Reshaping a nanobody against an ArnR1-like winged helix-turn-helix protein

The target, an ArnR1-like winged helix-turn-helix domain-containing protein: MPLRDGAAIRRERLQMIVEIVRREPGIRVGKIRILMAMRTGLTKKRVSEYVKELLEGGLLLVDEVGHFKVV

The starting nanobody, numbered sequentially like the target: QVQLVESGGGLVQAGGSLRLSCAASGNISDLYTVGWYRQTPGSQRELVATIVMHRYRPAGNTNYVDSVKGRFTISGDNAKNTVYLQMSSLKPEDTAVYYCNLFQIDDDSGDQYLYWGQGTQVTVSS

Modelled complex:
Amino acid sequence: MPLRDGAAIRRERLQMIVEIVRREPGIRVGKIRILMAMRTGLTKKRVSEYVKELLEGGLLLVDEVGHFKVV
Amino acid sequence: QVQLVESGGGLVQAGGSLRLSCAASGNISDLYTVGWYRQTPGSQRELVATIVMHRYRPAGNTNYVDSVKGRFTISGDNAKNTVYLQMSSLKPEDTAVYYCNLFQIDDDSGDQYLYWGQGTQVTVSS
Repeated sequence: MPLRDGAAIRRERLQMIVEIVRREPGIRVGKIRILMAMRTGLTKKRVSEYVKELLEGGLLLVDEVGHFKVV
Repeated sequence: QVQLVESGGGLVQAGGSLRLSCAASGNISDLYTVGWYRQTPGSQRELVATIVMHRYRPAGNTNYVDSVKGRFTISGDNAKNTVYLQMSSLKPEDTAVYYCNLFQIDDDSGDQYLYWGQGTQVTVSS
């Protein structure tokens, strides 16, 4: 069984989160986690790690009331 | 619980400089975002600048509103969990109460939390 490309899987998961936020500006992490779990089966902790990566990379911002948006 | 304390505000003449500090204490996550906002009476708080902070790595991405680009610099000292706003070439329209906030996703629960400081007054006279 060939090894999966972990970098490609990571990019896909990051892209999924960005699209979730793009479709619902103002979404909070709790709903992002629910949607990602439904689509991927990722744990709450794993989804939160991806969200932190997107914040770190400047692809997501959080506004003055704690709502996410795409840069 | 996280507590934020702003300091460094005051009265300064146009063209002058001030350095604001936002010191965070309490249960701080490995990665968090600090934002500086300002507010005049009768208006909503407006974003000034943001910085992504790390507990164990140098600070990451920064952003600025266009009206302060080239004049204000946001920076952080992760050892002290303190964020600074260096304000230069100050104008009377920069007069406001400046607030910092801290956003984090709790490392254990995965829930998000937002904290605000008390504010510090900046007054720029012409």

Every structure and binding outcome here is computed rather than measured.

If F103R, I105N and S109P were made together in the nanobody's CDR3, would you predict a stronger or weaker binder? Result: much weaker, with no reliable pose. Originally, F103 rests on target V62, G66 and F68, I105 lies against target V29, V51 and K52, and S109 only grazes target K44. Putting polar groups into two greasy contacts is a plausible cause, though the proline could contribute. The starting sequence remains the working design.

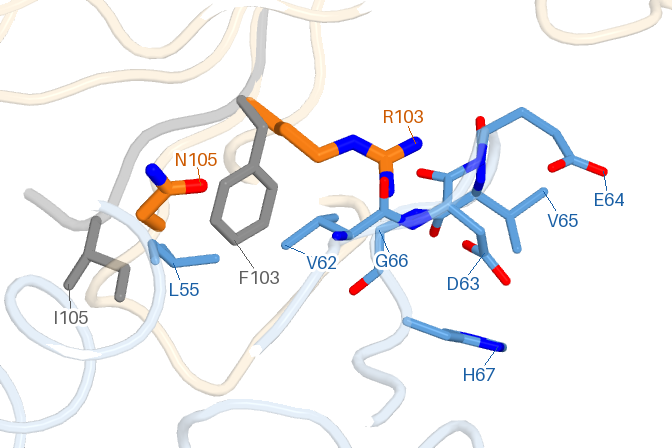
I105N and F103R on the earlier pose near target L55 and V62 through H67, with old side chains gray, new ones orange and target residues blue. Throughout, dashed lines are the polar contacts of just the one model drawn; the discussion ignores those that don't recur across predictions.

Would you expect S109V alone to loosen the binder's hold? Result: no, it is predicted to tighten it. The valine makes no lasting target contact, so the benefit may be indirect, perhaps through the shape of CDR3. Binder D111 gains a salt bridge with target R28 and binder V52 meets target E56, while F103 loses touch with target G66. This becomes the working design.

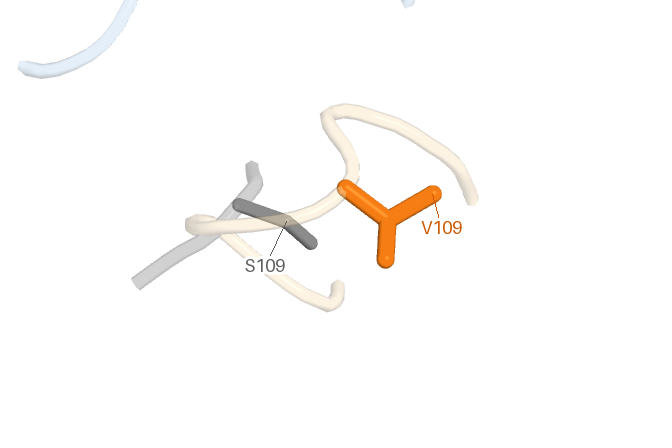
S109V, with no target residue near enough to draw.

What happens to binding in the F103A variant? Result: it is predicted to fall sharply. Alanine's methyl group cannot cover target V62 and F68 as the ring does, and no dependable pose emerges. This lone swap suggests that the ring anchors the interface, so F103 stays.

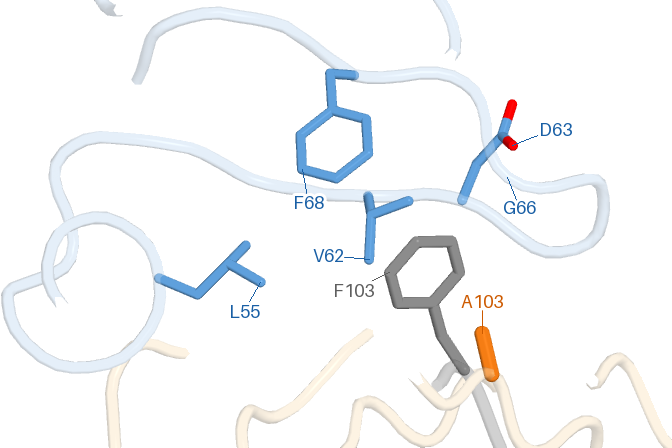
F103A beside target L55, V62, D63, G66 and F68.

If L114Y were made in CDR3, would the modelled binder be stronger or weaker? Result: much weaker. Leucine lies against target V65. Tyrosine keeps that contact and adds target E64, which binder N101 also engages, but the bridge from D111 to target R28 disappears. The bulkier ring may shift the loop at a cost, and leucine is kept.

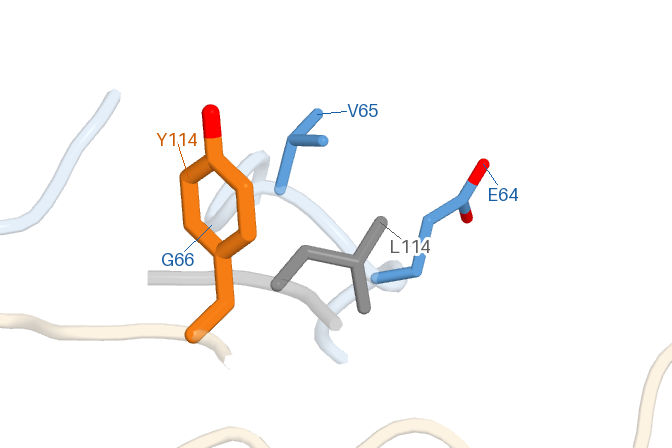
L114Y beside target E64, V65 and G66.

Would you expect L31M, in CDR1, to loosen the hold? Result: no, the predicted hold is about the same. Leucine touches target K52, and the flexible methionine also reaches target L55 and E56. Binder R57 loses its salt bridge to that E56, so gains and losses may cancel. The swap is not carried forward.

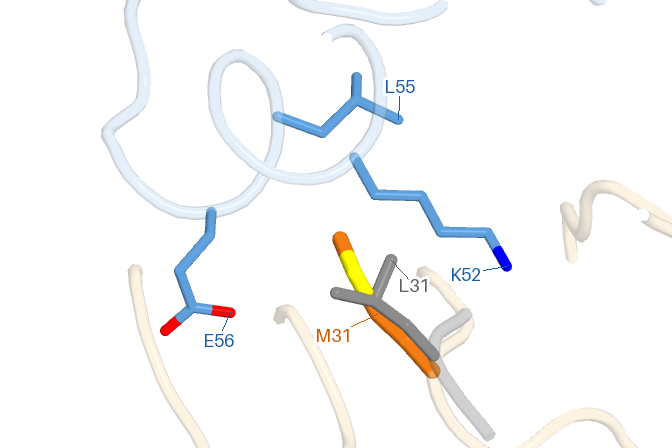
L31M beside target K52, L55 and E56.

What happens to binding with I105Y and D111S? Result: it likely drops steeply, and the model finds no convincing pose. Tyrosine may be too large for isoleucine's place among target V29, V51 and K52, while serine lacks the charge that pairs with target R28. Either could be responsible, and neither is kept.

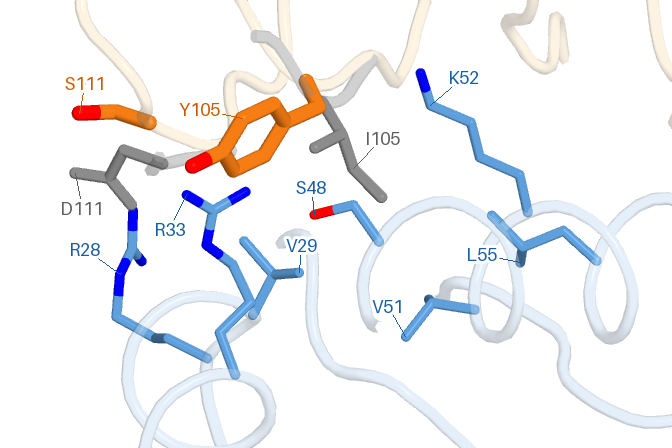
I105Y and D111S on the earlier pose, near target R28, V29, R33, S48, V51, K52 and L55.

If only D111Q were made, would you predict a stronger or weaker binder? Result: much weaker, without a trustworthy pose. Glutamine is longer than aspartate and neutral, so it cannot form the salt bridge with target R28. A short acidic side chain seems to suit this spot, and D111 stays.

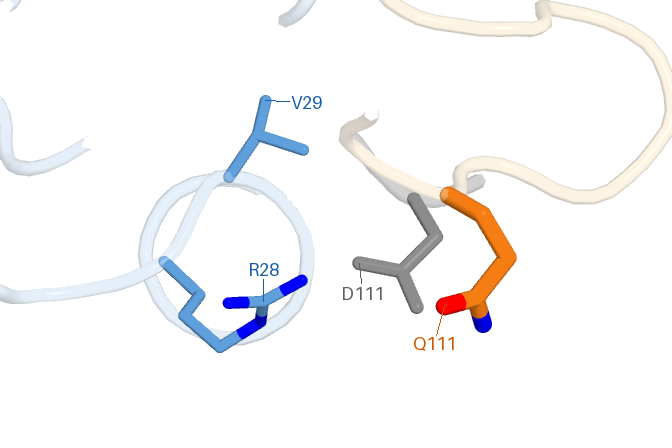
D111Q on the earlier pose, beside target R28 and V29.

Would you expect R57G, F103N and D111L to loosen the hold? Result: yes, greatly, in the prediction. CDR2 gives up its salt bridge to target E56, while CDR3 gives up both the ring on target V62 and F68 and the bridge to target R28. The pose becomes uncertain, the blame cannot be divided, and all are dropped.

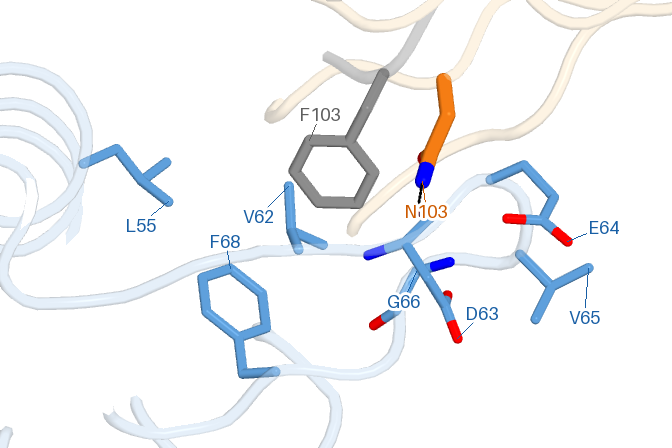
F103N beside target L55, V62 through G66, and F68.

What happens to binding with N101H and Q112K in CDR3? Result: it likely goes far down. Histidine hydrogen-bonds to the backbone of target E64, which asparagine only brushes. But Q112 lies against target R28 and V29 and bonds to the backbone of V29 and G66, whereas lysine holds no stable contact, perhaps repelled by R28. The salt bridge to target K52 also passes from binder D107 to D30. The pair is set aside.

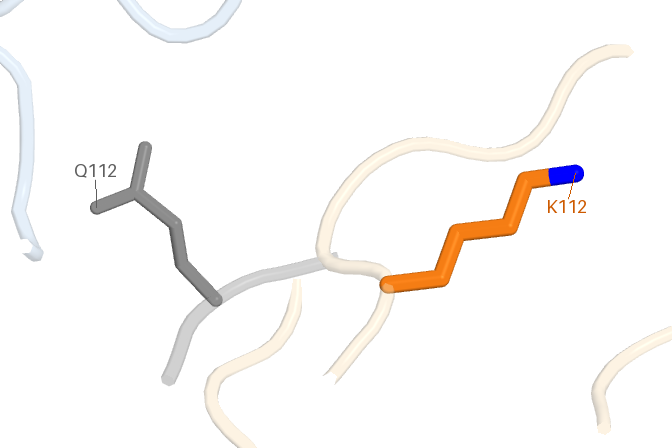
Q112K, with the old binder laid onto the new pose and no target residue near enough to draw.

If L114S were made, would the modelled binder be stronger or weaker? Result: weaker. Serine trades the nonpolar contact with target V65 for a hydrogen bond to the backbone of target E64. Despite some gains elsewhere, F103 slips off target F68 and I105 off target K52. Since tyrosine also fares poorly, a medium-sized aliphatic side chain seems to seat the loop best, and L114 remains.

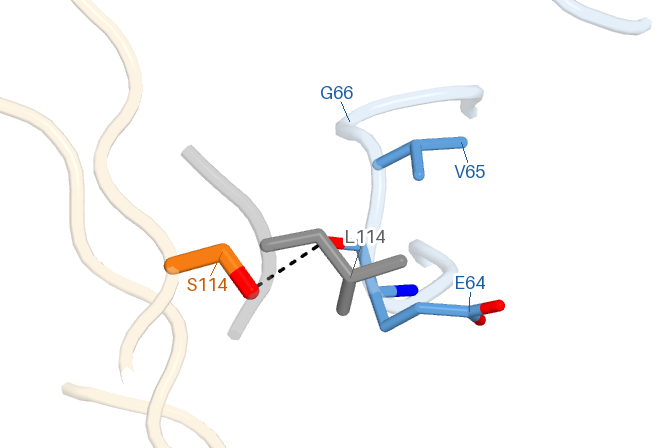
L114S beside target E64, V65 and G66.

Would you expect L31I, N101D and D107G to loosen the hold? Result: yes, the predicted hold is far looser, with no settled pose. Target K52 loses its salt bridge from D107 and has its leucine neighbour reshaped, while the new aspartate could repel target E64. These possibilities cannot be separated, and the working design stands.

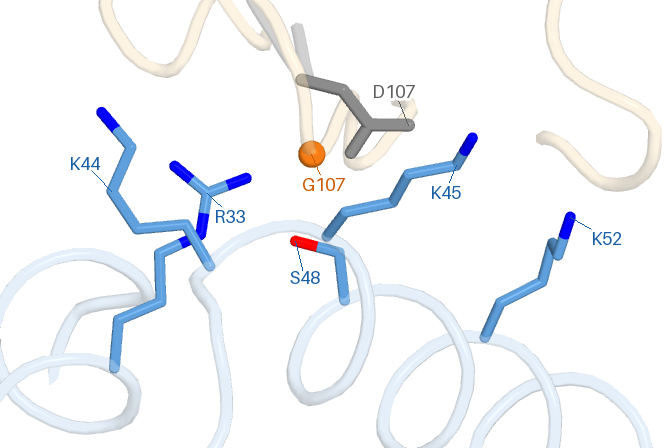
D107G near target R33, K44, K45, S48 and K52.

What happens to binding with I105D and L114W? Result: it is predicted to plunge, leaving no credible pose. Aspartate brings a charge to the greasy site at target V29 and V51, and tryptophan adds bulk at target V65. Both look like poor fits, and both are discarded.

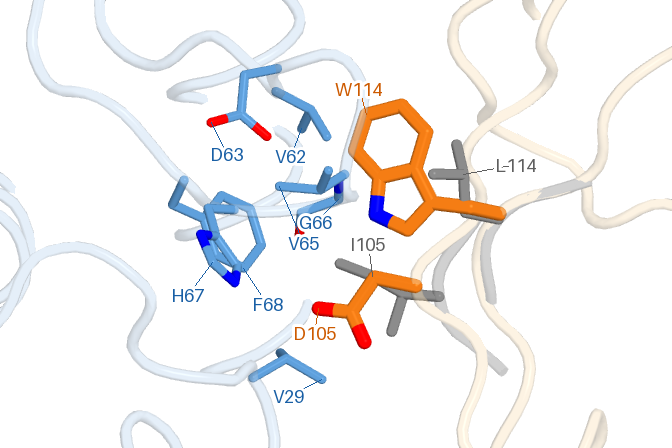
I105D and L114W on the earlier pose, near target V29, V62, D63 and V65 through F68.

If G110A were made in CDR3, would you predict a stronger or weaker binder? Result: weaker. Both residues merely skim target G30 and R33, and binder D106 even gains a backbone hydrogen bond to R33, so the contacts do not explain the decline. The loop may need glycine's flexibility, and G110 is retained.

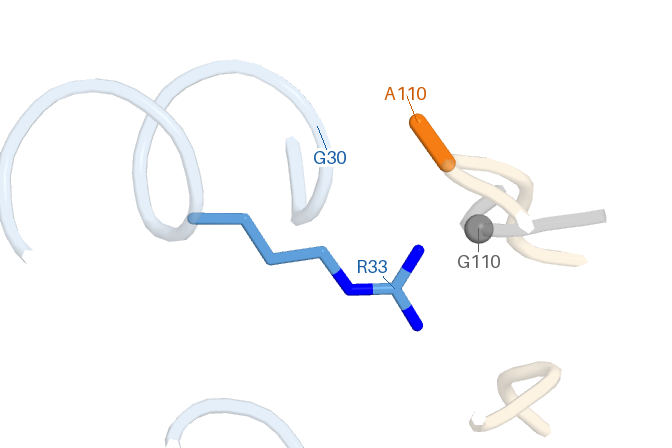
G110A beside target G30 and R33.

Would you expect F103I to loosen the hold? Result: yes, it is predicted to loosen drastically, and no reliable pose is found. Isoleucine is hydrophobic, but its branched shape apparently cannot replace a flat ring against target V62 and F68. Phenylalanine stays.

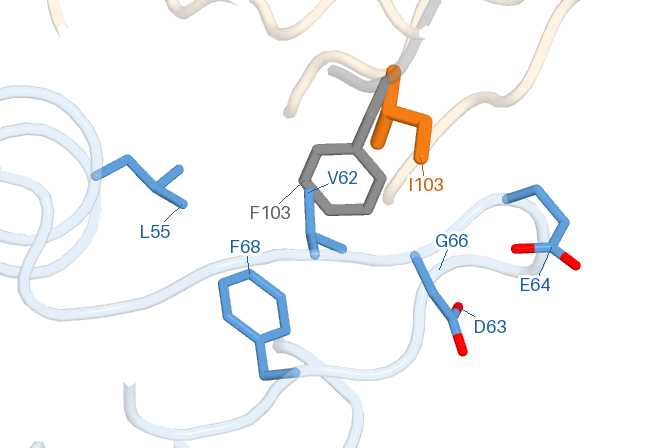
F103I beside target L55, V62, D63, E64, G66 and F68.

What happens to binding with S29D in CDR1 and H54N in CDR2? Result: it likely goes up. Serine has no regular partner, whereas aspartate forms a salt bridge with target K52. Asparagine preserves histidine's hydrogen bond to target E56, though not its packing. The new charge pair is an appealing explanation, but neither swap is tested alone. Both join the working design.

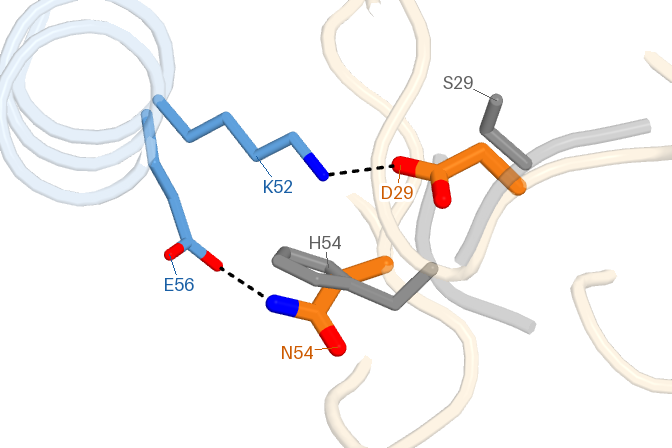
H54N and S29D beside target K52 and E56.

If L31Q, V52D and D111V were made, would the modelled binder be stronger or weaker? Result: much weaker, with no dependable pose. Binder L31 and V52 both touch target E56, so these swaps make that contact more polar and put like charges together. D111 only grazes target R28 and V29 in the working design, making its share hard to judge. None is kept.

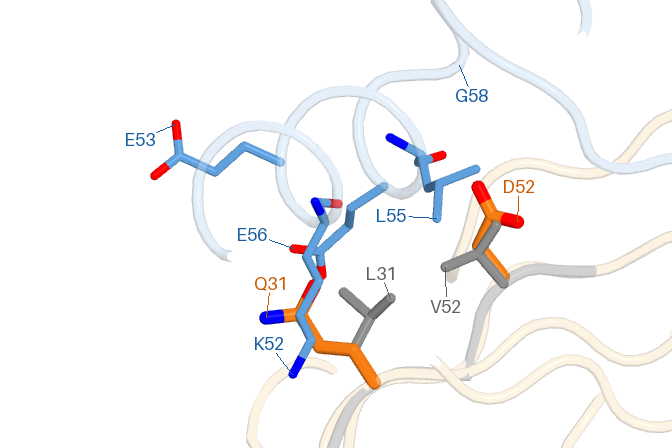
L31Q and V52D on the earlier pose, near target K52, E53, L55, E56 and G58.

Would you expect L31M to loosen the hold now that D29 and N54 are present? Result: no, the predicted hold is essentially unchanged. Methionine keeps leucine's contact with target K52 and exchanges target E56 for L55. Either nonpolar side chain seems to serve, and leucine stays.

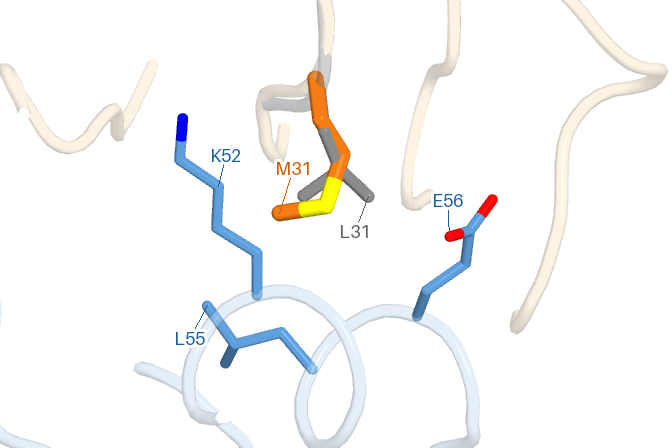
L31M in the updated binder, beside target K52, L55 and E56.

What happens to binding with F103S and L114G? Result: it likely falls a long way, and the pose is unresolved. The swaps strip away the side chains covering target V62, G66, F68 and V65, echoing the earlier losses at each position. Neither goes forward.

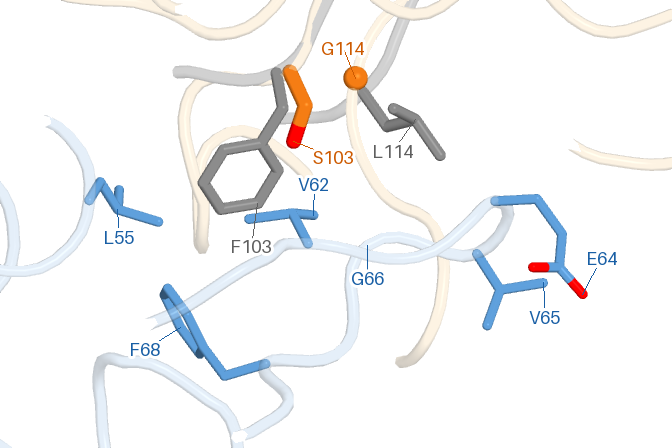
F103S and L114G on the earlier pose, near target L55, V62, E64, V65, G66 and F68.

If T33V in CDR1 were made with Q112F and Y113N in CDR3, would you predict a stronger or weaker binder? Result: stronger. Valine meets target L55, where threonine has no lasting contact. Phenylalanine gives up glutamine's hydrogen bonds to the target backbone but spreads across target R28, V29, V65, G66 and H67. Position 113 has no consistent partner either way, and binder D107 moves its salt bridge from target K52 to R33. Broader nonpolar contact probably helps, though no swap can claim the credit alone. All three are kept.

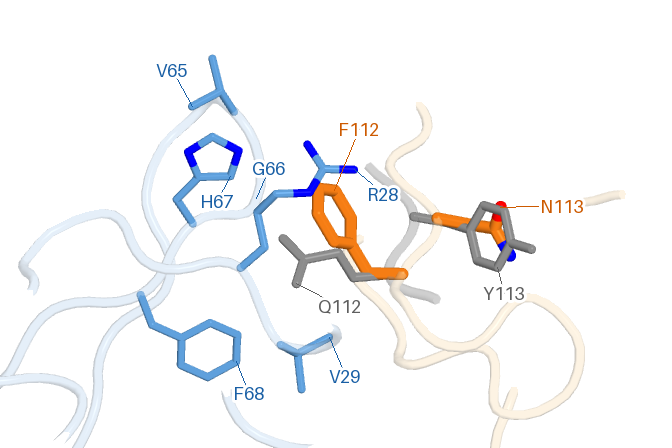
Q112F and Y113N near target R28, V29 and V65 through F68.

The best design carries S29D, T33V, H54N, S109V, Q112F and Y113N. It has a confidently modelled interface and is predicted to bind far better than the start.

Its sequence: QVQLVESGGGLVQAGGSLRLSCAASGNIDDLYVVGWYRQTPGSQRELVATIVMNRYRPAGNTNYVDSVKGRFTISGDNAKNTVYLQMSSLKPEDTAVYYCNLFQIDDDVGDFNLYWGQGTQVTVSS

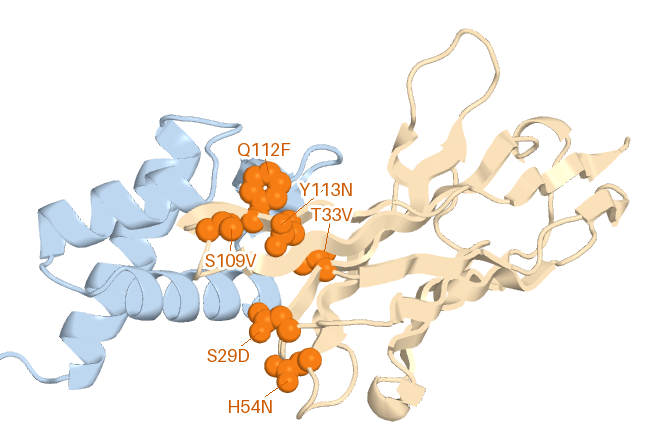
The final complex, with the target pale blue, the binder pale orange and the changed side chains as orange spheres.

The predictions favor a binder that covers this target's nonpolar surface with well-fitted side chains. That means phenylalanine at 103 against target V62 and F68, isoleucine at 105 against target V29 and V51, and leucine at 114 on target V65. Leucine or methionine serves at 31, and the best combination includes F112 across target R28, V29 and V65 through H67, with V33 on target L55.

Around that core, the predictions favor complementary charges: binder D29, D107 and D111 facing target K52, R33 and R28, with binder R57 and N54 engaging target E56. Valine at 109 and glycine at 110 are preferred, possibly for loop shape. They argue against removing the ring at 103, neutralizing D111, or replacing L114 with something much larger or smaller. Polar or bulky residues at 105 and lysine at 112 also look risky, though these appear only alongside other swaps.